Design review of a minibinder against hemolysin expression modulating protein

The binder covered a mostly helical surface on hemolysin expression modulating protein from Enterobacterales. Along one target helix, a nonpolar patch of leucine and isoleucine lay between two aspartates, with a glutamine, a tryptophan and a lysine from near the end of the chain off to one side. The starting design, a 94-residue minibinder, met this surface with its first and third helices. All structures here were modeled, so every effect on binding is a prediction rather than a measurement.

Target sequence: MMNRIEYLYKFRKCLKLDSVERLYEHMRDKIPDCDQLAFIGAYDHRKAEIIFGTVWDKVPQQAWGMVK

Starting binder sequence: SRLRDAAIRLYRYLQEADPDAEELIEAVAEVSRLAEGPRARRRVIRILAGAAEDAADDPMLSNRLRRAATFMEETGSGPASREEIASFVAEVRQ

Each candidate was made from, and compared with, the best design at that point, called the parent.

The first candidate swapped R to Y at position 43, in binder helix 3, where the arginine lay against target D33 and formed a salt bridge with it. The swap was predicted to be tolerated, and the parent stayed. Tyrosine still touched D33 but could not pair with its charge. Salt bridges to target R28 and D29 also disappeared, while new backbone hydrogen bonds to target Q61 may have compensated.

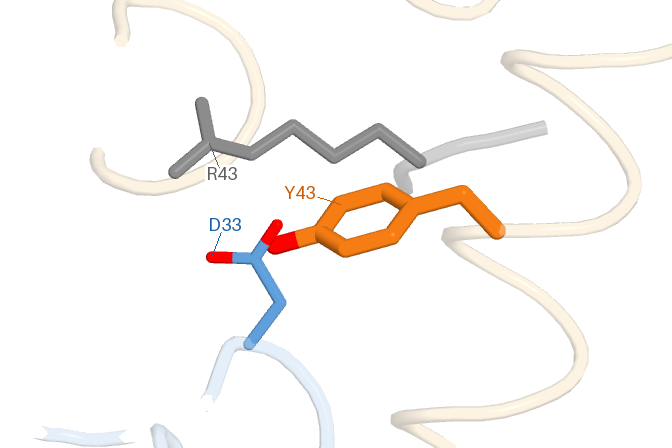
R to Y at position 43 beside target D33, with the old side chain gray, the new one orange and target residues blue. Only one of the repeated predictions is pictured each time, with dashes for its possible hydrogen bonds; some don't hold up in repeat predictions, and the text doesn't count them.

Farther along helix 3 came D to E at position 54. The aspartate sat against target N3, R4 and A38 and hydrogen bonded to the backbone of that R4. Predicted affinity decreased, and the model could not place the binder reliably. Since the charge was unchanged, the extra methylene may have pushed the carboxylate out of position for the backbone bond.

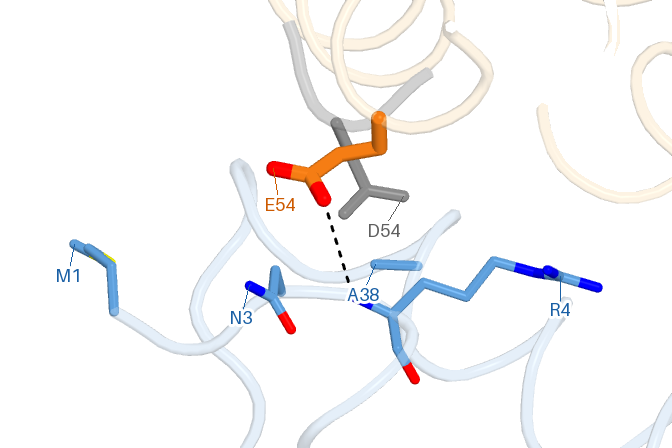
D to E at position 54, with target M1, N3, R4 and A38.

Two swaps in helix 1 came together, A to F at position 7 and Q to E at position 15. The alanine grazed target L37, while the glutamine rested on target W64 and hydrogen bonded to target K68. The pair was predicted to be harmless but was not kept. The binder shifted, with its F7 against target L37 and its E15 hydrogen bonded to target Q61. New contacts seemed to balance lost ones, though neither swap was isolated.

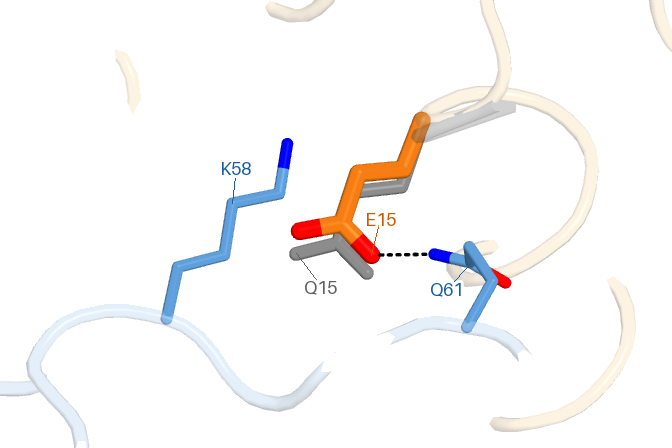
Q to E at position 15, with target K58 and Q61 and the old binder laid onto the new pose.

The swap of E to V at position 53 replaced a helix 3 glutamate that only brushed target M1. Predicted affinity was about the same, and the parent remained. Valine made fuller contact with the methionine, but a contact at the very tip of the target chain probably offered little.

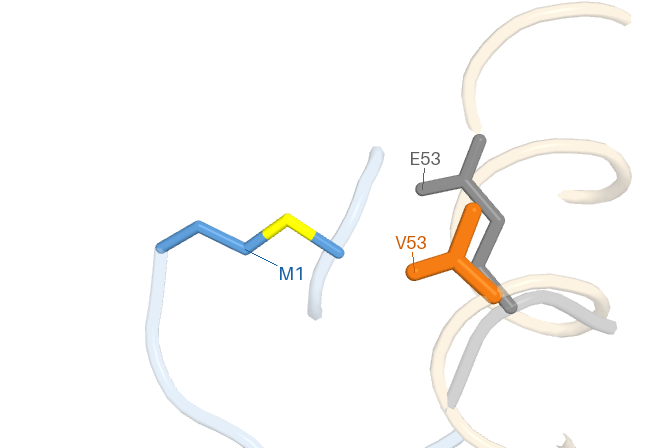
E to V at position 53, with target M1.

In helix 1, Y to V at position 11 replaced a ring that lay across target L37 and G41. This candidate was less likely to bind, by the model, and had no dependable bound arrangement. Glycine leaves an open spot on a helix surface that an aromatic ring can cover, and valine was probably too short to reach it.

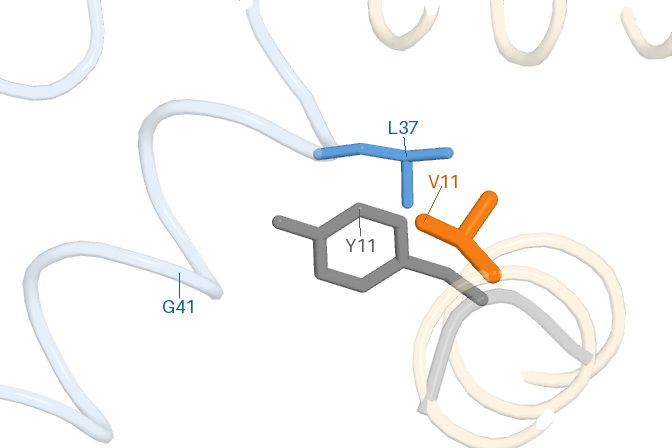
Y to V at position 11, laid onto the parent's pose, with target L37 and G41.

Next was A to G at position 51, where the helix 3 alanine pressed on target L37. Predicted affinity increased greatly, and this candidate became the parent. Glycine only skimmed target C34 and L37, but binder L65, in helix 4, now met L37. Although glycine usually costs helix stability, removing the methyl group may have let the target leucine settle deeper into the binder.

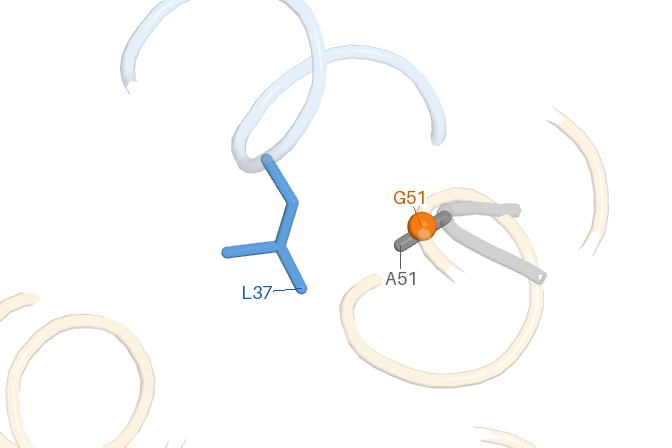
A to G at position 51, with target L37.

In the loop after helix 1, E to D at position 16 shortened a residue with no lasting target contact. Predicted affinity was essentially unchanged, so the swap was left behind. The aspartate came just within reach of target Q61, apparently too lightly to matter.

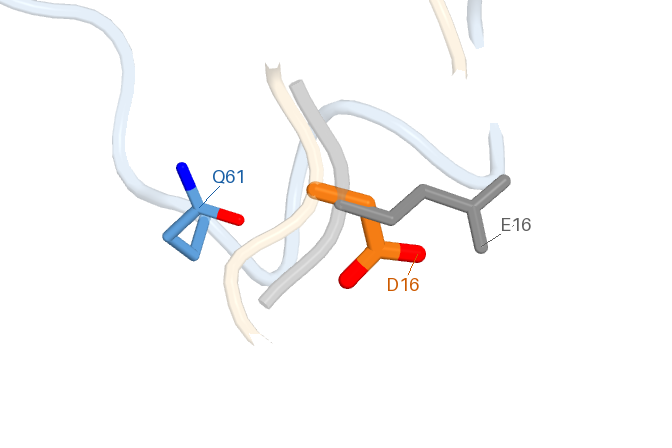
E to D at position 16, with target Q61.

The swap of G to Y at position 50 put a large ring on helix 3, where glycine had scarcely met target C34. It was predicted to be tolerated, without displacing the parent. Tyrosine lay against target M1 and C34, and binder Y11 and Q15 regained contact with target G41 and W64, respectively. Those added contacts did not explain the neutral outcome.

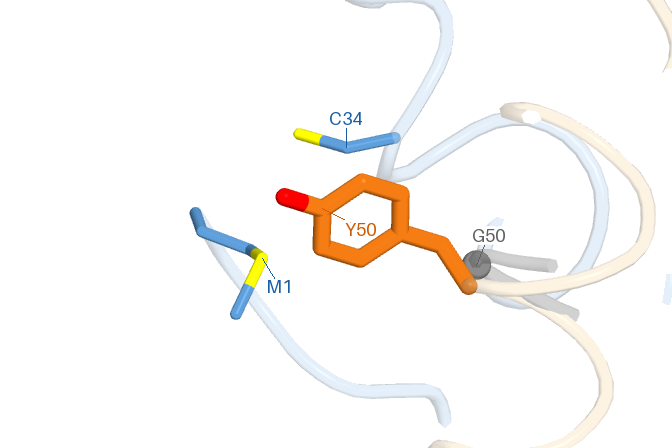
G to Y at position 50, with target M1 and C34.

Another candidate changed the same glycine beside target C34, with G to I at position 50. Predicted affinity was lower. Isoleucine touched C34, and the same Y11 and Q15 contacts returned, but binder R46 lost its salt bridge to target D33, and hydrogen bonds to target R28 and K68 disappeared. Because tyrosine had fitted, branching near the backbone was a likelier problem than size.

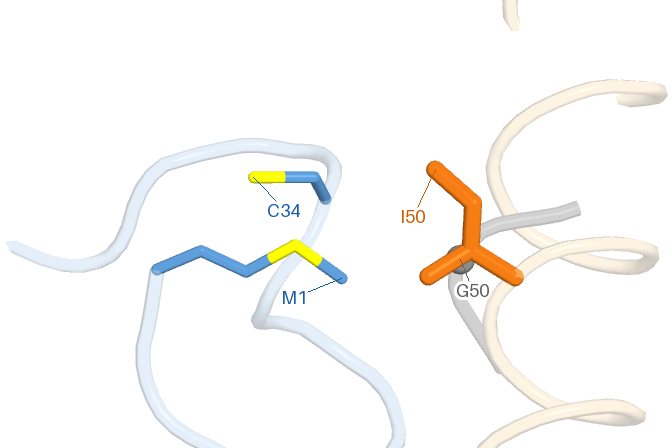
G to I at position 50, with target M1 and C34.

One helical turn away, I to H at position 47 replaced a side chain nestled against target D33, Q36 and L37. The swap was predicted to be very damaging, and no reliable complex emerged. A flat, polar imidazole was probably a poor substitute for hydrocarbon next to the target leucine.

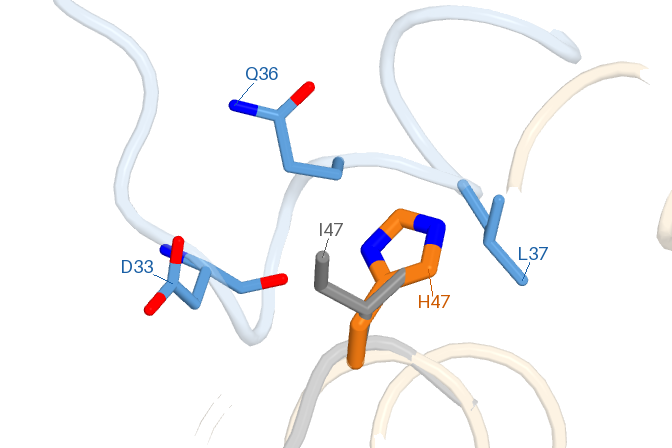
I to H at position 47, laid onto the parent's pose, with target D33, Q36 and L37.

The next candidate combined I to L at position 8 with R to W at position 12, both in helix 1. The isoleucine touched target I40, while the arginine formed a salt bridge with target D44 and lay along target K68. Predicted affinity decreased sharply. Leucine still met I40 and tryptophan still met K68, but the salt bridge was gone and binder Y11 lost contact with I40. The missing charge pair was a plausible cause, although the leucine could have contributed.

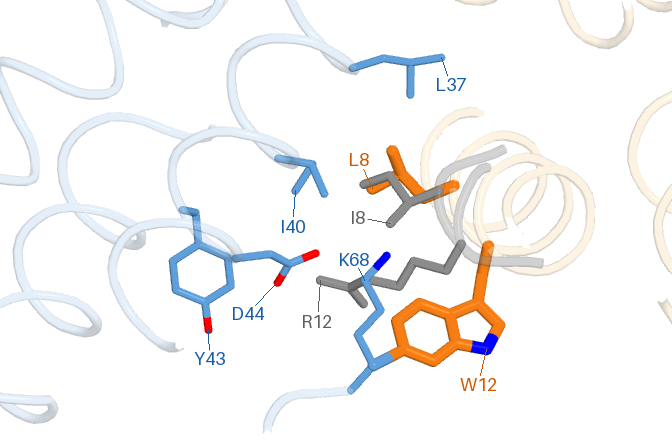
R to W at position 12 and I to L at position 8, with target L37, I40, Y43, D44 and K68.

R to K at position 12 was then paired with G to N at position 50, changing the arginine at target D44 and K68 and the glycine near target C34. Together they were predicted to be harmful. Lysine kept the D44 salt bridge but left K68 and sat near the like charge of target K47. Asparagine touched C34, and the bridge from binder R46 to target D33 was lost. Either swap could have been responsible.

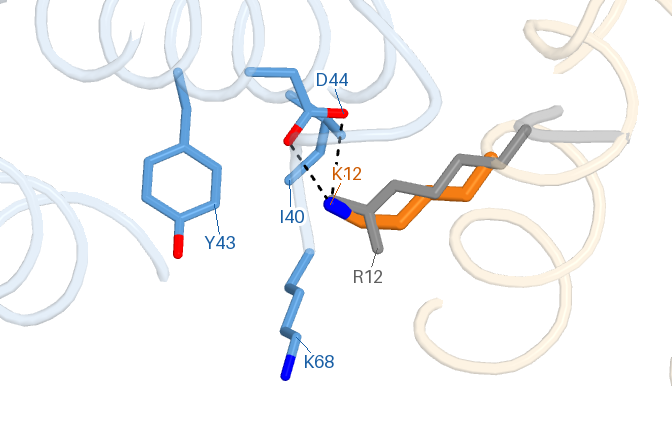
R to K at position 12, with target I40, Y43, D44 and K68.

With I to R at position 47, a positive charge replaced the isoleucine that contacted target D33, Q36 and L37. The model made this candidate far less likely to bind and gave it no trustworthy placement. As with histidine, the likely cost was the loss of a snug nonpolar fit, despite the nearby target aspartate.

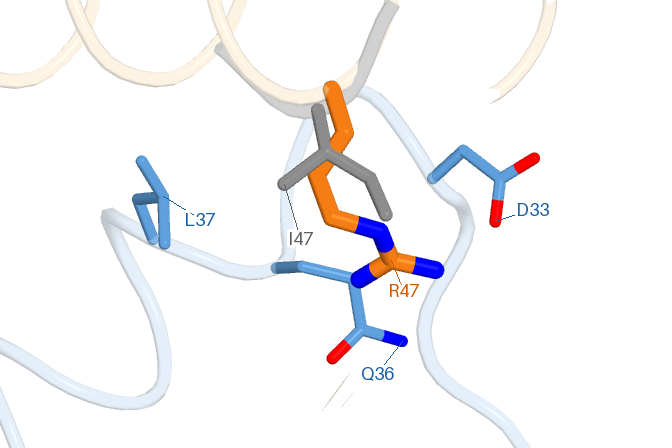
I to R at position 47, laid onto the parent's pose, with target D33, Q36 and L37.

E to M at position 16 came with G to A at position 50. The loop glutamate had no consistent partner, and the glycine grazed target C34. The combination was predicted to be advantageous, and both swaps passed into the new parent. Methionine brushed target Q61, alanine rested on C34, and binder Q15 traded its hydrogen bond to target K68 for a backbone one to Q61. Contacts with target G41 and W64 returned, as they had in the other position 50 candidates. Alanine may have steadied the helix while filling a small gap, but its share could not be separated from methionine's.

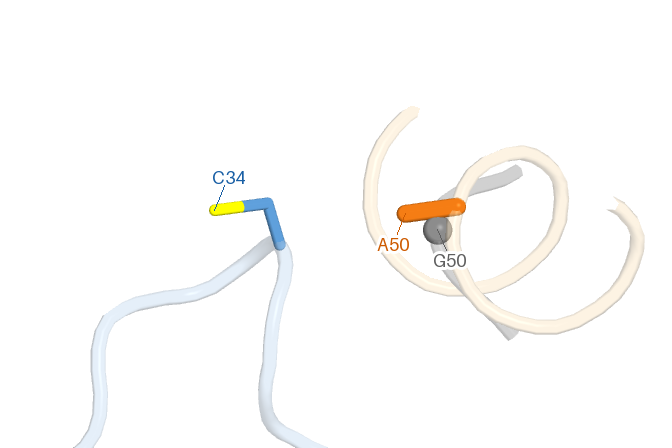
G to A at position 50, with target C34.

Another pair was Q to F at position 15 and L to V at position 65. The glutamine touched target W64 and made the backbone bond to target Q61, while the leucine met target L37. Predicted affinity was much lower. Phenylalanine lay against target W64 and K68 without the Q61 bond, and valine hardly reached L37. Binder Y11 and A17 also lost contact with target G41 and Q61, respectively. Loosening at either site could have accounted for the result.

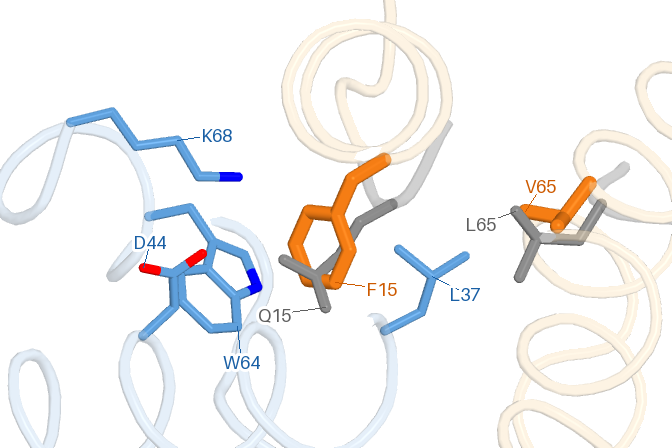
Q to F at position 15 and L to V at position 65, with target L37, D44, W64 and K68.

R to L at position 12 was tried alone, replacing the arginine that paired with target D44 and lay along target K68. It was predicted to be highly damaging. Leucine made only glancing contact with target I40 and D44. The arginine's salt bridge and reach apparently outweighed any repulsion from target K47 and K68, a reading consistent with both earlier candidates that replaced it.

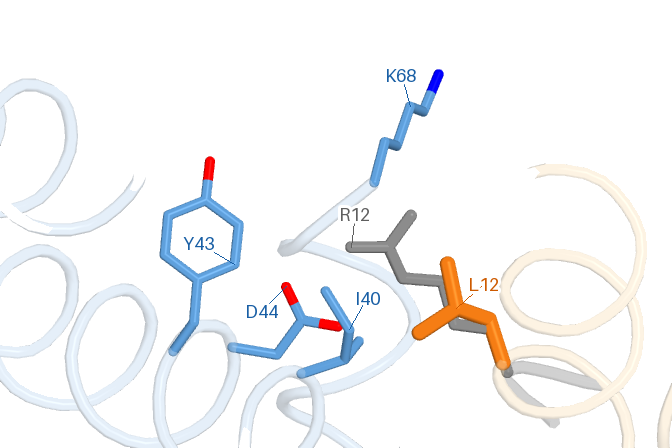
R to L at position 12, with target I40, Y43, D44 and K68.

In helix 5, S to G at position 87 changed a serine that lay away from the target. The swap was predicted to be harmless and was not carried forward. Glycine made no steady contact either, which probably explained the lack of effect.

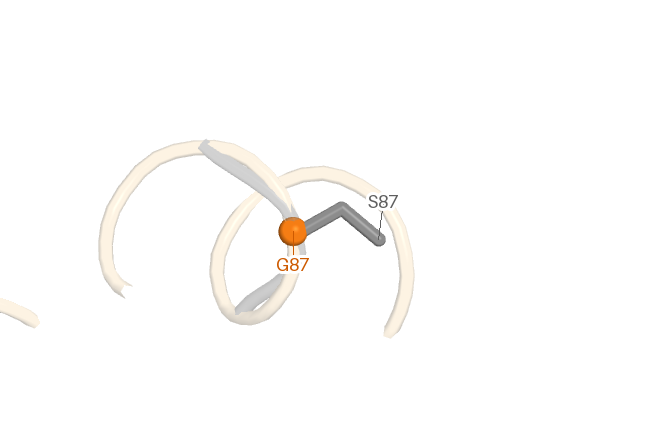
S to G at position 87, with no target residue close enough to draw.

Also in helix 5, A to R at position 90 replaced an alanine with no regular target partner. Predicted affinity held about level, and the parent stayed. The arginine found no partner, suggesting that added positive charge did little this far from the interface.

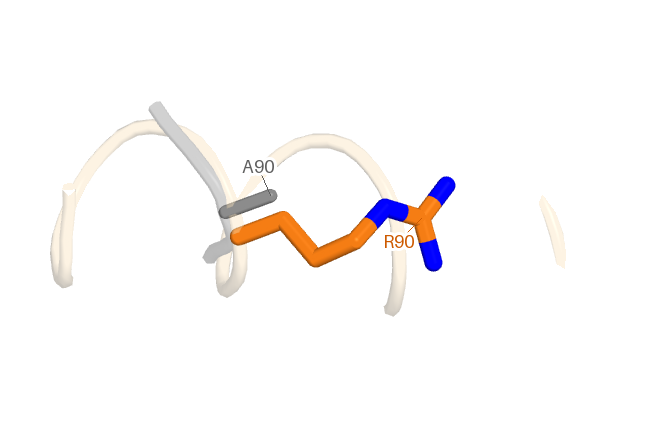
A to R at position 90, with no target residue near enough to show.

Back in helix 1, Q to R at position 15 replaced the glutamine that rested on target W64 and made a backbone hydrogen bond to target Q61. Predicted affinity was higher, and the swap was kept. Arginine preserved both interactions and also reached target D44, forming a salt bridge alongside that of binder R12. It likely helped by adding a charge pair while its long stem still covered the tryptophan.

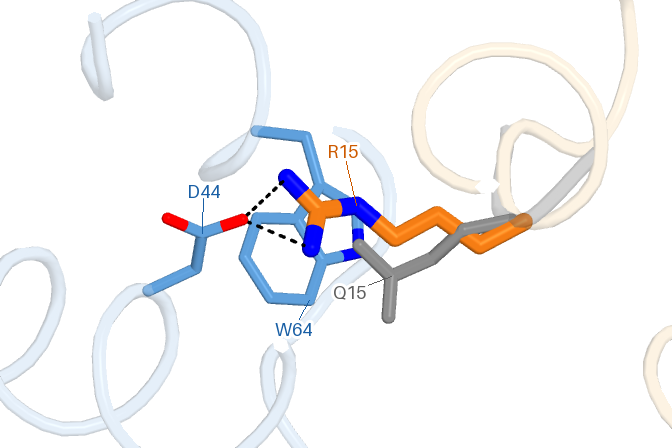
Q to R at position 15, with target D44 and W64.

That candidate was the best overall, with a confidently modeled interface and far higher predicted affinity than the start. It carried Q to R at position 15, E to M at position 16, G to A at position 50 and A to G at position 51.

Final binder sequence: SRLRDAAIRLYRYLRMADPDAEELIEAVAEVSRLAEGPRARRRVIRILAAGAEDAADDPMLSNRLRRAATFMEETGSGPASREEIASFVAEVRQ

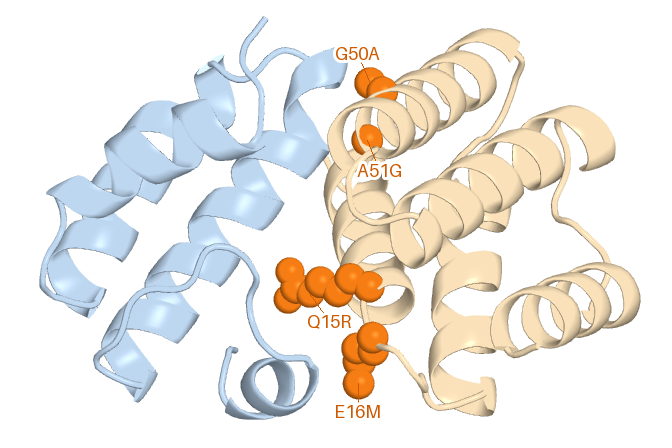
The whole final complex, with the target pale blue, the binder pale orange and side chains that differ from the start as orange spheres.

The predictions favored a close nonpolar fit over target L37, I40 and G41, supplied by binder I8, the ring of Y11, I47 and L65, with glycine at position 51 apparently making room. At one end, they favored arginines at binder positions 12 and 15 facing target D44, with backbone hydrogen bonds from positions 15 and 17 to target Q61. At the other, binder R43 and R46 paired with target D33, although R43 could give way to tyrosine, and a short aspartate at position 54 met the backbone of target R4. Alanine at position 50 and methionine at position 16 were favored as a pair, while swaps in distant helix 5 made little difference.

The predictions argued against polar or charged residues at binder position 47, a small side chain at 11, loss of arginine at 12, isoleucine at 50, glutamate at 54, and phenylalanine at 15 combined with valine at 65.